The target is a PqqD family protein from Enterococcus.

Target sequence: MKINEQVIYEKMGNEVYLNIEDDSFVLDNEVSIYIFDLLKVEQTPEGIKQLVREKFPSTEEFTDEEKEEYIDEFLFVLQKNHIIH

Starting nanobody (VHH), numbered sequentially along its chain: EVQLVESGGGLVQPGGSLRLSCAASGFGFSSYAMSWVRQAPGKGLEWVATISSDSGTIDYVDSVKGRFTISRDNAKKSLYLQMNSLRAEDTAVYYCAAIEYNERLGLKSIAYRGQGTLVTVSS

The two are predicted to dock like this:
């Protein structure tokens, strides 16, 4: 999976602005922005999960299981909106 | 059926003012954060201003701070943008948008968007 070539994106400060077809989105969370950056090249869901675990150490508030749920939900939303394919 | 209808666009000289209006119907307007977004020729969509459902939180893109004022009237289901000290770079199609925010993912998206109103700032 990777970013759809039709997506226009721009980083502005601590946010990423996305446009695809008639839809527009803003990412303002550092974990979601990191995952989006990984998807600039071909990735597997398992590869993303490994890289996120390495980048963001586990805490009581953000366990490895919660990271996997977050990633699965985020990738689903990106795929549903044609941001990735 | 959801409708967002923008009005008030036009041609204006640099330094001039315009007031945009957006009439909403067909959804729970008072429950949504609302935004003005714009698209300049050949550019992507830019988020200009956002106002929370109760008007308690208002944000602007840096390039319009001090010049633009967003407001809403929940009783009239209307959104407004007062634009002062207009510049050529403000030239764009301006859209009224109802916003969905997924706080867990840090993701803002447009739930509903109007057809837009053109603002041209030119000598």
């Amino acid at each position: 999976m990777k970013i759809n070539e039709q997506v226009i994106y721009e980083k502005m400060g601590n946010e990423v602005y996305l446009n695809i077809e008639d839809d527009s989105f803003v990412l303002d969370n550092e974990v979601s922005i990191y995952i989006f950056d990984l998807l600039k090249v071909e990735q597997t869901p398992e590869g993303i999960k490994q890289l996120v675990r390495e980048k963001f150490p586990s805490t009581e508030e953000f366990t490895d299981e919660e990271k996997e749920e977050y990633i699965d939900e985020f990738l689903f939303v990106l795929q549903k909106n044609h941001i990735i394919h | 059926e959801v409708q967002l209808v923008e009005s008030g666009g036009g041609l204006v000289q640099p330094g001039g003012s315009l007031r945009l209006s957006c009439a909403a119907s067909g959804f729970g307007f008072s429950s949504y954060a609302m935004s003005w977004v714009r698209q300049a020729p050949g550019k992507g969509l830019e988020w200009v201003a956002t106002i929370s459902s109760d008007s308690g939180t208002i944000d602007y893109v840096d390039s319009v701070k001090g010049r633009f004022t967003i407001s809403r009237d929940n009783a009239k289901k209307s959104l407004y943008l007062q634009m002062n000290s207009l510049r050529a770079e403000d030239t764009a199609v301006y859209y009224c948008a109802a916003i969905e925010y997924n706080e867990r993912l840090g993701l803002k998206s447009i739930a509903y968007r109007g057809q837009g109103t053109l603002v041209t700032v030119s000598s």

Every structure here is predicted, and every statement about binding rests on a computed assessment of the interface rather than on a measurement.

The first variant changes Y to I at position 101, in the binder's CDR3 loop, and scores below the starting design. Y101 lies against target D28 and forms a hydrogen bond with it. Isoleucine has neither the flat ring nor the hydroxyl, and the variant cannot be placed reliably on the target, which suggests that this contact helps seat the loop. The starting sequence remains the working design.

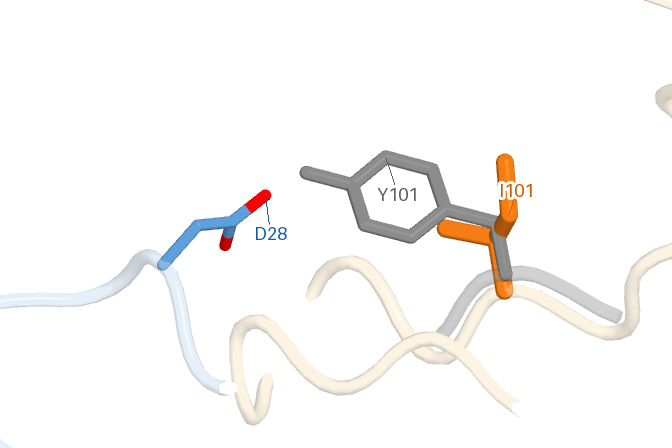
Y to I at binder position 101 beside target D28, with the old side chain in gray, the new one in orange and the target in blue. These views use one predicted model apiece and draw its polar contacts as dashes; some don't hold up in repeat predictions, and the text doesn't count them.

Two CDR3 substitutions come together next, E to D at position 100 and K to M at position 108, and the pair is computed to be favorable. Neither acid at position 100 has a persistent contact with the target. M108, like the lysine before it, rests against target V26 and shares a main-chain hydrogen bond with it. An uncharged chain may suit the valine, but the contacts are unchanged and neither substitution can be credited alone. Both enter the working design.

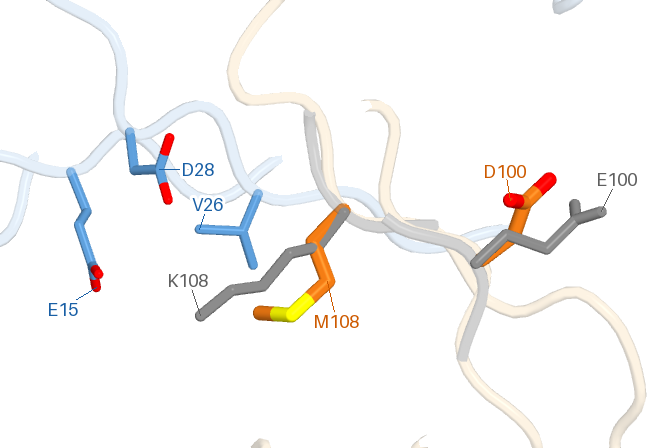
K to M at position 108 and E to D at position 100, with target E15, V26 and D28.

With G to E at position 106, the binder is predicted to bind far more weakly. G106 makes a backbone-to-backbone hydrogen bond with target D28, whereas the glutamate variant has no dependable binding mode. A side chain here probably crowds the close approach of the two chains, and a negative charge near D28 may add repulsion. Glycine stays.

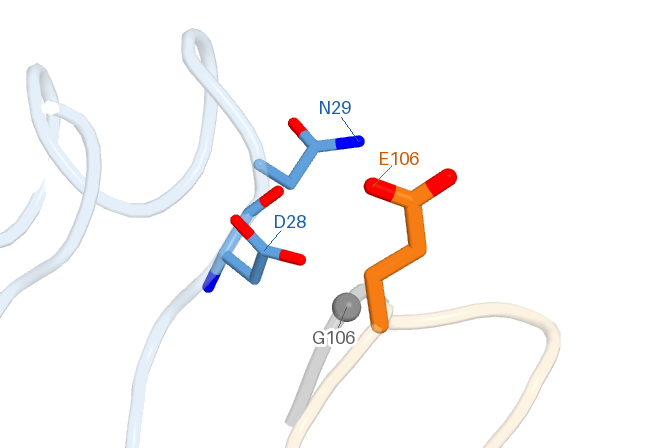
G to E at position 106, near target D28 and N29.

A variant combining G to N at position 56, D to E at position 100 and M to R at position 108 scores about level with the working design. Positions 56, in CDR2, and 100 form no lasting target contact before or after. R108 preserves the backbone bond and side-chain contact with target V26 and adds a salt bridge to target E15. That bridge brings no net gain in this combination, perhaps because pairing charges costs them favorable interactions with water. The substitutions are not carried forward.

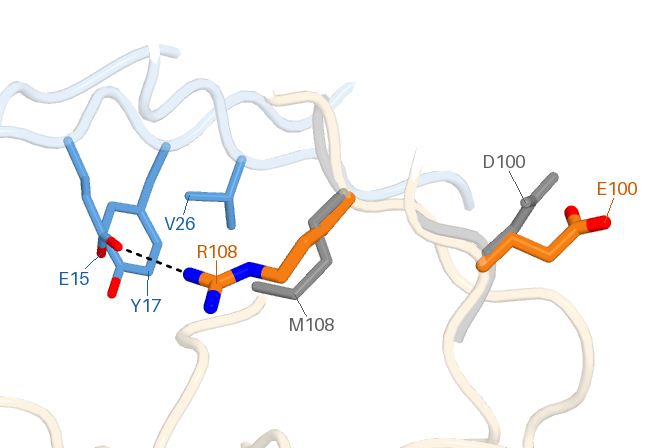
M to R at position 108 and D to E at position 100, with target E15, Y17 and V26.

Changing G to Y at position 106 is computed to be strongly unfavorable. The complex, in which glycine bonds to the backbone of target D28, becomes uncertain. Tyrosine is neutral, so charge cannot be the common cause of this result and the glutamate one. Lack of room, or a need for glycine's backbone flexibility, would explain both.

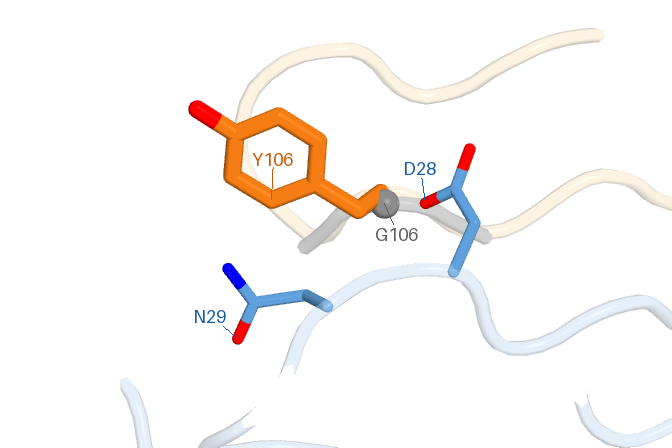
G to Y at position 106, near target D28 and N29.

The substitution of L to F at position 105 gives a binder predicted to bind more tightly. Leucine sits among the target's helical residues Y70, E73 and F74, with its backbone hydrogen-bonded to target S32 and Y70. Phenylalanine keeps the same neighbors and the S32 bond, although the bond to Y70 is lost. Its broader nonpolar face plausibly compensates by fitting against the target's aromatic rings. F105 joins the working design.

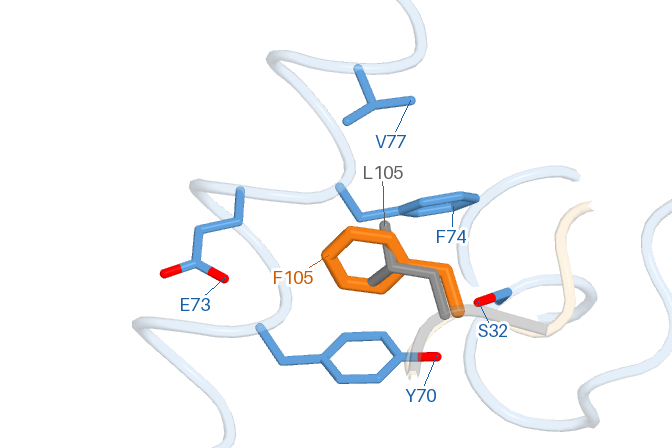
L to F at position 105, among target S32, Y70, E73, F74 and V77.

Reversing a CDR3 charge, E to R at position 103, scores below the working design. Neither side chain engages the target consistently, so the contacts do not explain the loss. E103 is retained.

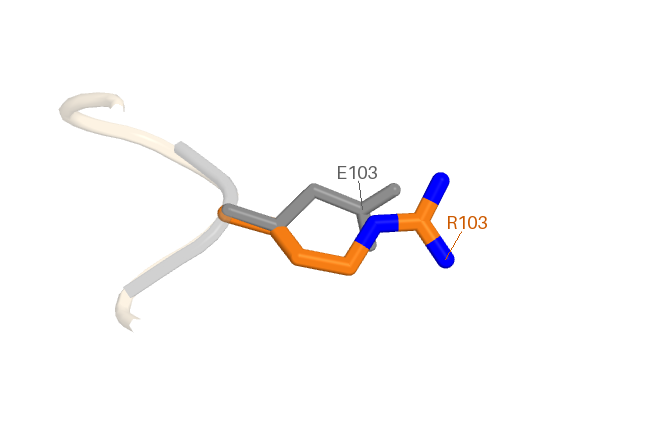
E to R at position 103, with no target residue near enough to be drawn.

For M to Y at position 108, the prediction is much weaker binding. Methionine lies along target V26 while their backbones pair, but tyrosine leaves the binder without a well-defined placement. Lysine, methionine and arginine all maintain the V26 contacts, and all are long, flexible chains. A rigid ring may be unable to fit without disturbing the backbone pairing, and M108 is kept.

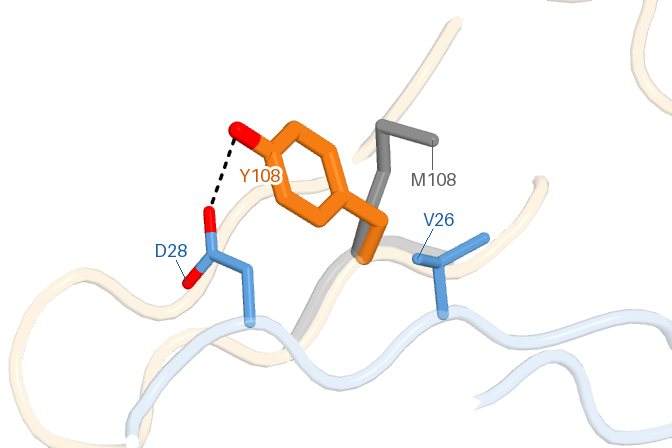
M to Y at position 108, beside target V26 and D28.

The next variant carries Y to G at position 101, F to W at position 105 and G to A at position 106, and it scores far below the working design. The original residues hold target D28 and the patch around target Y70 and F74, and no trustworthy complex emerges without them. The variant removes one ring, enlarges another and adds a methyl group where the backbones meet. Any of these could be responsible.

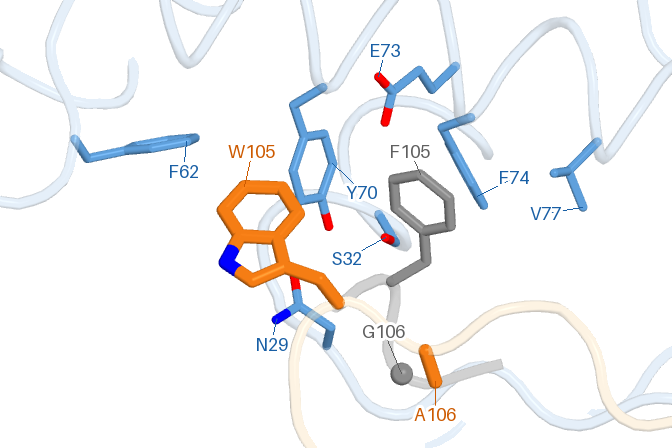
F to W at position 105 and G to A at position 106, laid onto the earlier design's pose, with target N29, S32, F62, Y70, E73, F74 and V77.

On its own, Y to H at position 101 is computed to be highly unfavorable. Histidine is aromatic and can form hydrogen bonds, yet the modelled binder no longer settles on the target. Its shorter reach may prevent it from both touching and bonding to target D28 as tyrosine does. Sharing a chemical class does not guarantee that the polar atoms end up in the same place.

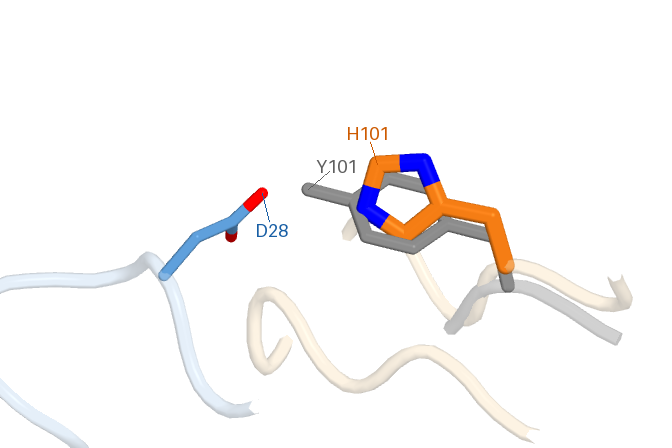
Y to H at position 101, beside target D28.

Pairing Y to F at position 101 with L to I at position 107 yields a variant predicted to bind much more weakly. Phenylalanine lacks the hydroxyl available for bonding to target D28, and isoleucine reshapes a side chain that nestles against target F25 and L27. Both changes look conservative, but the binding geometry becomes unreliable. This variant alone cannot apportion the loss between them.

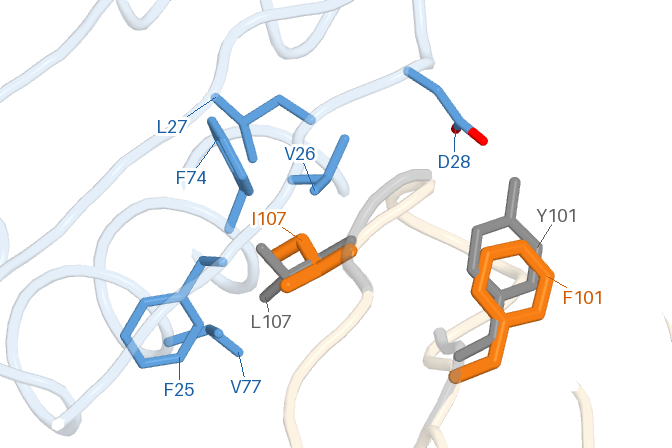
L to I at position 107 and Y to F at position 101, with target F25, V26, L27, D28, F74 and V77.

Together, R to K at position 104, L to P at position 107 and S to W at position 109 score far below the working design. Beforehand, R104 forms a salt bridge with target E73, L107 touches target F25 and L27, and S109 also meets F25. Afterward the arrangement is too uncertain for contacts to be assigned. Proline could distort the backbone between the bonds made by binder residues 106 and 108, and tryptophan could crowd F25, but the effects are not separated.

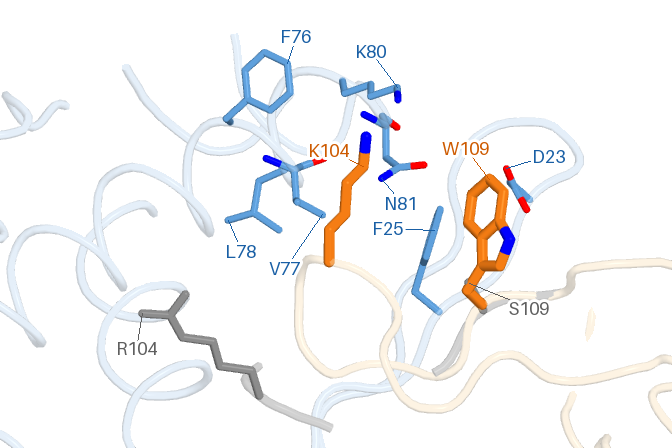
R to K at position 104 and S to W at position 109, laid onto the earlier design's pose, with target D23, F25, F76, V77, L78, K80 and N81.

Exchanging F to H at position 105 is computed to be very unfavorable. Phenylalanine fits against target Y70, E73 and F74, while the histidine variant finds no convincing position. Since leucine also serves here, the site appears to want nonpolar surface more than a ring as such. Burying histidine's polar nitrogens without suitable partners would be costly.

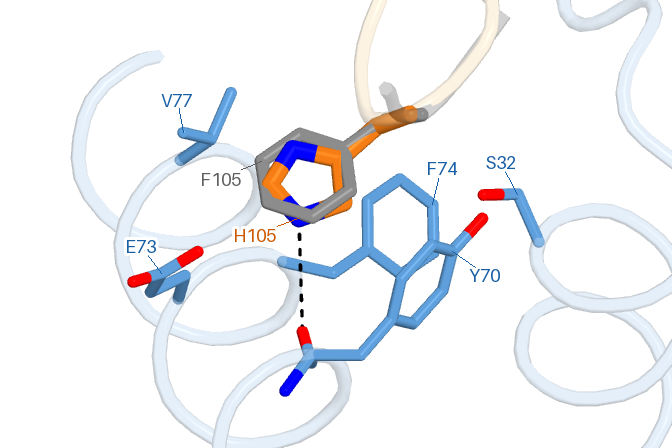
F to H at position 105, among target S32, Y70, E73, F74 and V77.

With R to L at position 104, predicted binding is far weaker. Leucine still leans on target Y70, as arginine does, but the salt bridge to target E73 disappears. Because the nonpolar contact survives, the lost charge pairing is the likeliest cause. The working design keeps R104.

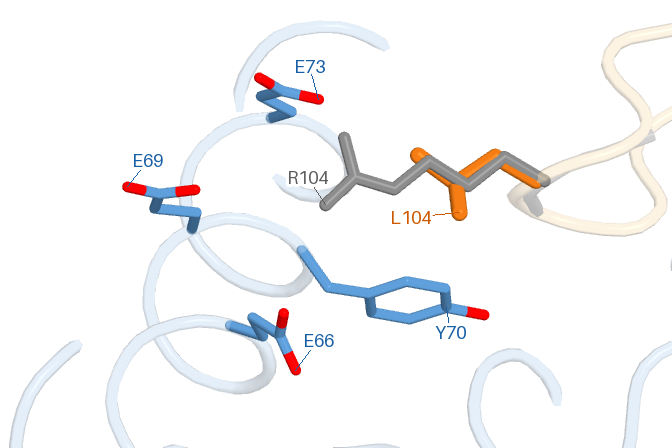
R to L at position 104, with target E66, E69, Y70 and E73.

Made alone, L to I at position 107 scores far below the working design. Leucine's contacts with target F25 and L27 give way to a poorly defined complex. Isoleucine has the same size but branches closer to the backbone, so the difficulty is probably one of shape in this version of the loop. This substitution would have been enough to spoil the earlier pairing with F101, which leaves the effect of F101 itself unknown.

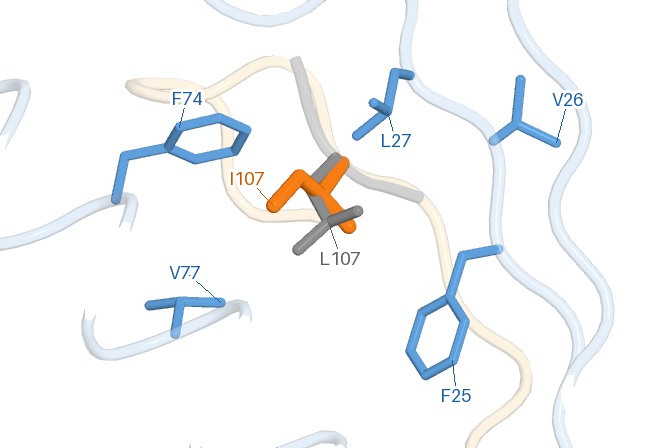
L to I at position 107, with target F25, V26, L27, F74 and V77.

The single substitution G to A at position 106 is computed to be sharply unfavorable. Even a methyl group, added where the binder's backbone bonds to that of target D28, leaves the docking in doubt. Taken with glutamate and tyrosine, alanine suggests that this position either has no space for a side chain or needs a conformation that only glycine adopts easily.

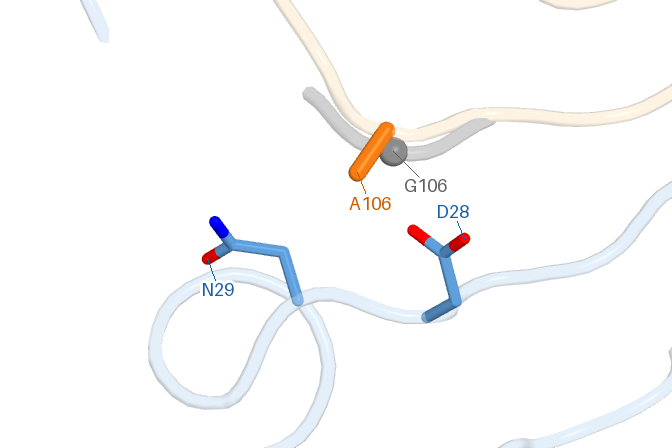
G to A at position 106, near target D28 and N29.

Another variant brings S to G at position 30, A to M at position 33 and F to I at position 105, and it is predicted to bind more tightly. The two CDR1 positions, 30 and 33, have no regular contact with the target in either form. I105 keeps the contacts with target S32, Y70, E73 and F74, restores the backbone bond to Y70 and reaches target V77.

The surrounding interface shifts as well. Binder W47 now touches target F25, binder N102 bonds to target E73 and binder L107 meets target V77, while binder R104 loses its contact with target Y70. A smaller residue at 105 may let the loop settle differently, although indirect effects from CDR1 cannot be excluded. All three substitutions pass into the working design.

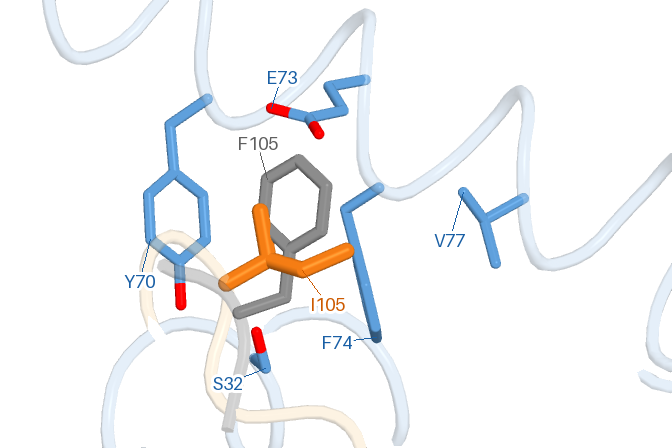
F to I at position 105, among target S32, Y70, E73, F74 and V77.

In this background, L to I at position 107 is tried again and scores above the working design. Both isomers contact target F25, L27 and V77, so the partners alone do not explain the gain. The same substitution was very unfavorable before positions 30, 33 and 105 changed. As binder residues 105 and 107 now both touch V77, a reasonable inference is that the shape of one determines what fits at the other. I107 is adopted.

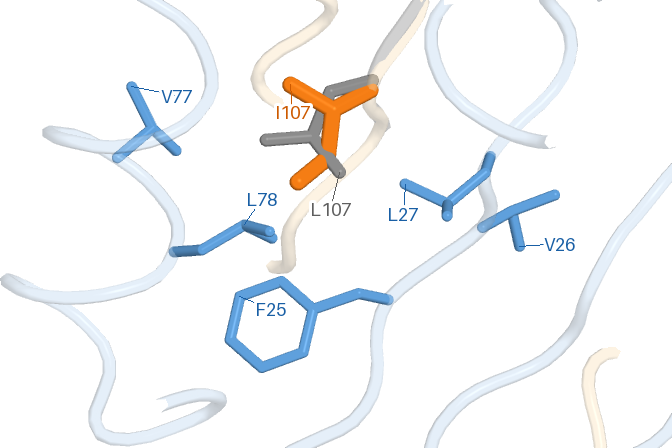
L to I at position 107, with target F25, V26, L27, V77 and L78.

Changing I to W at position 105 produces a binder predicted to bind far more weakly. Isoleucine fits among target Y70, E73, F74 and V77, whereas tryptophan gives no credible bound arrangement. Its double ring is probably too large for a site that has accommodated leucine, phenylalanine and isoleucine. I105 stays.

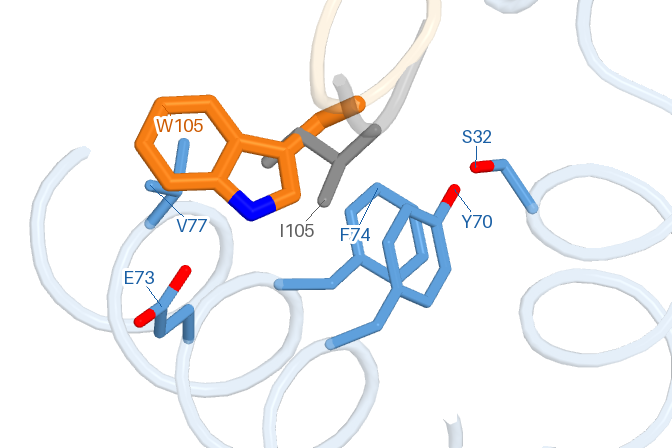
I to W at position 105, among target S32, Y70, E73, F74 and V77.

The best design overall differs from the start by carrying G30, M33, D100, I105, I107 and M108. It scores far above the starting nanobody, and its interface is predicted with confidence.

Final sequence: EVQLVESGGGLVQPGGSLRLSCAASGFGFGSYMMSWVRQAPGKGLEWVATISSDSGTIDYVDSVKGRFTISRDNAKKSLYLQMNSLRAEDTAVYYCAAIDYNERIGIMSIAYRGQGTLVTVSS

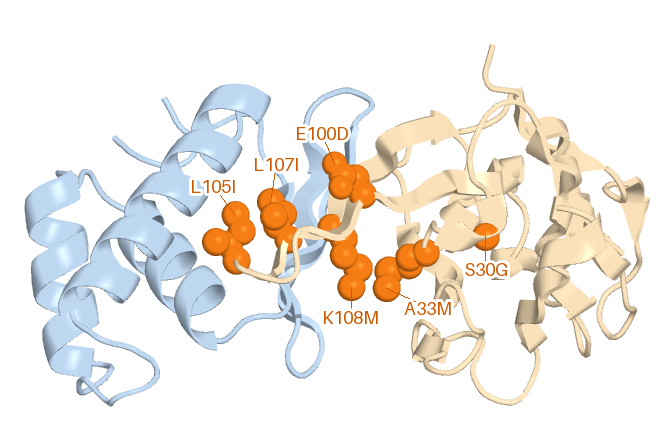
The whole final complex, with the target in pale blue, the binder in pale orange and the side chains that differ from the start as orange spheres.

For this target, the predictions favor a CDR3 that pairs its backbone with target V26 and D28 while presenting nonpolar side chains to the neighboring strand and helix. Binder position 106 calls for glycine. Position 108 suits a long, flexible chain such as methionine, with arginine apparently tolerated. Position 105 needs a hydrophobic residue of moderate size against target Y70, F74 and V77, and position 107 an aliphatic one against target F25, L27 and V77. These two are best chosen together, since I107 is favored only in the design that also has I105, G30 and M33.

Around this core, the predictions favor tyrosine at binder position 101 for target D28 and arginine at 104 for target E73, which also bonds to binder N102. Binder S109 touches target F25. The framework contributes too: L45 meets target N19 and S24, W47 covers target Y17 and S24 through V26, and R113 bonds to the backbone of target D22, although no variant tests these framework positions.

The changes to avoid in the binder are a side chain at 106, histidine or tryptophan at 105, tyrosine at 108, isoleucine or histidine at 101, and loss of the positive charge at 104. Arginine at 103 is also computed to be unfavorable, even though that position has no consistent contact with the target.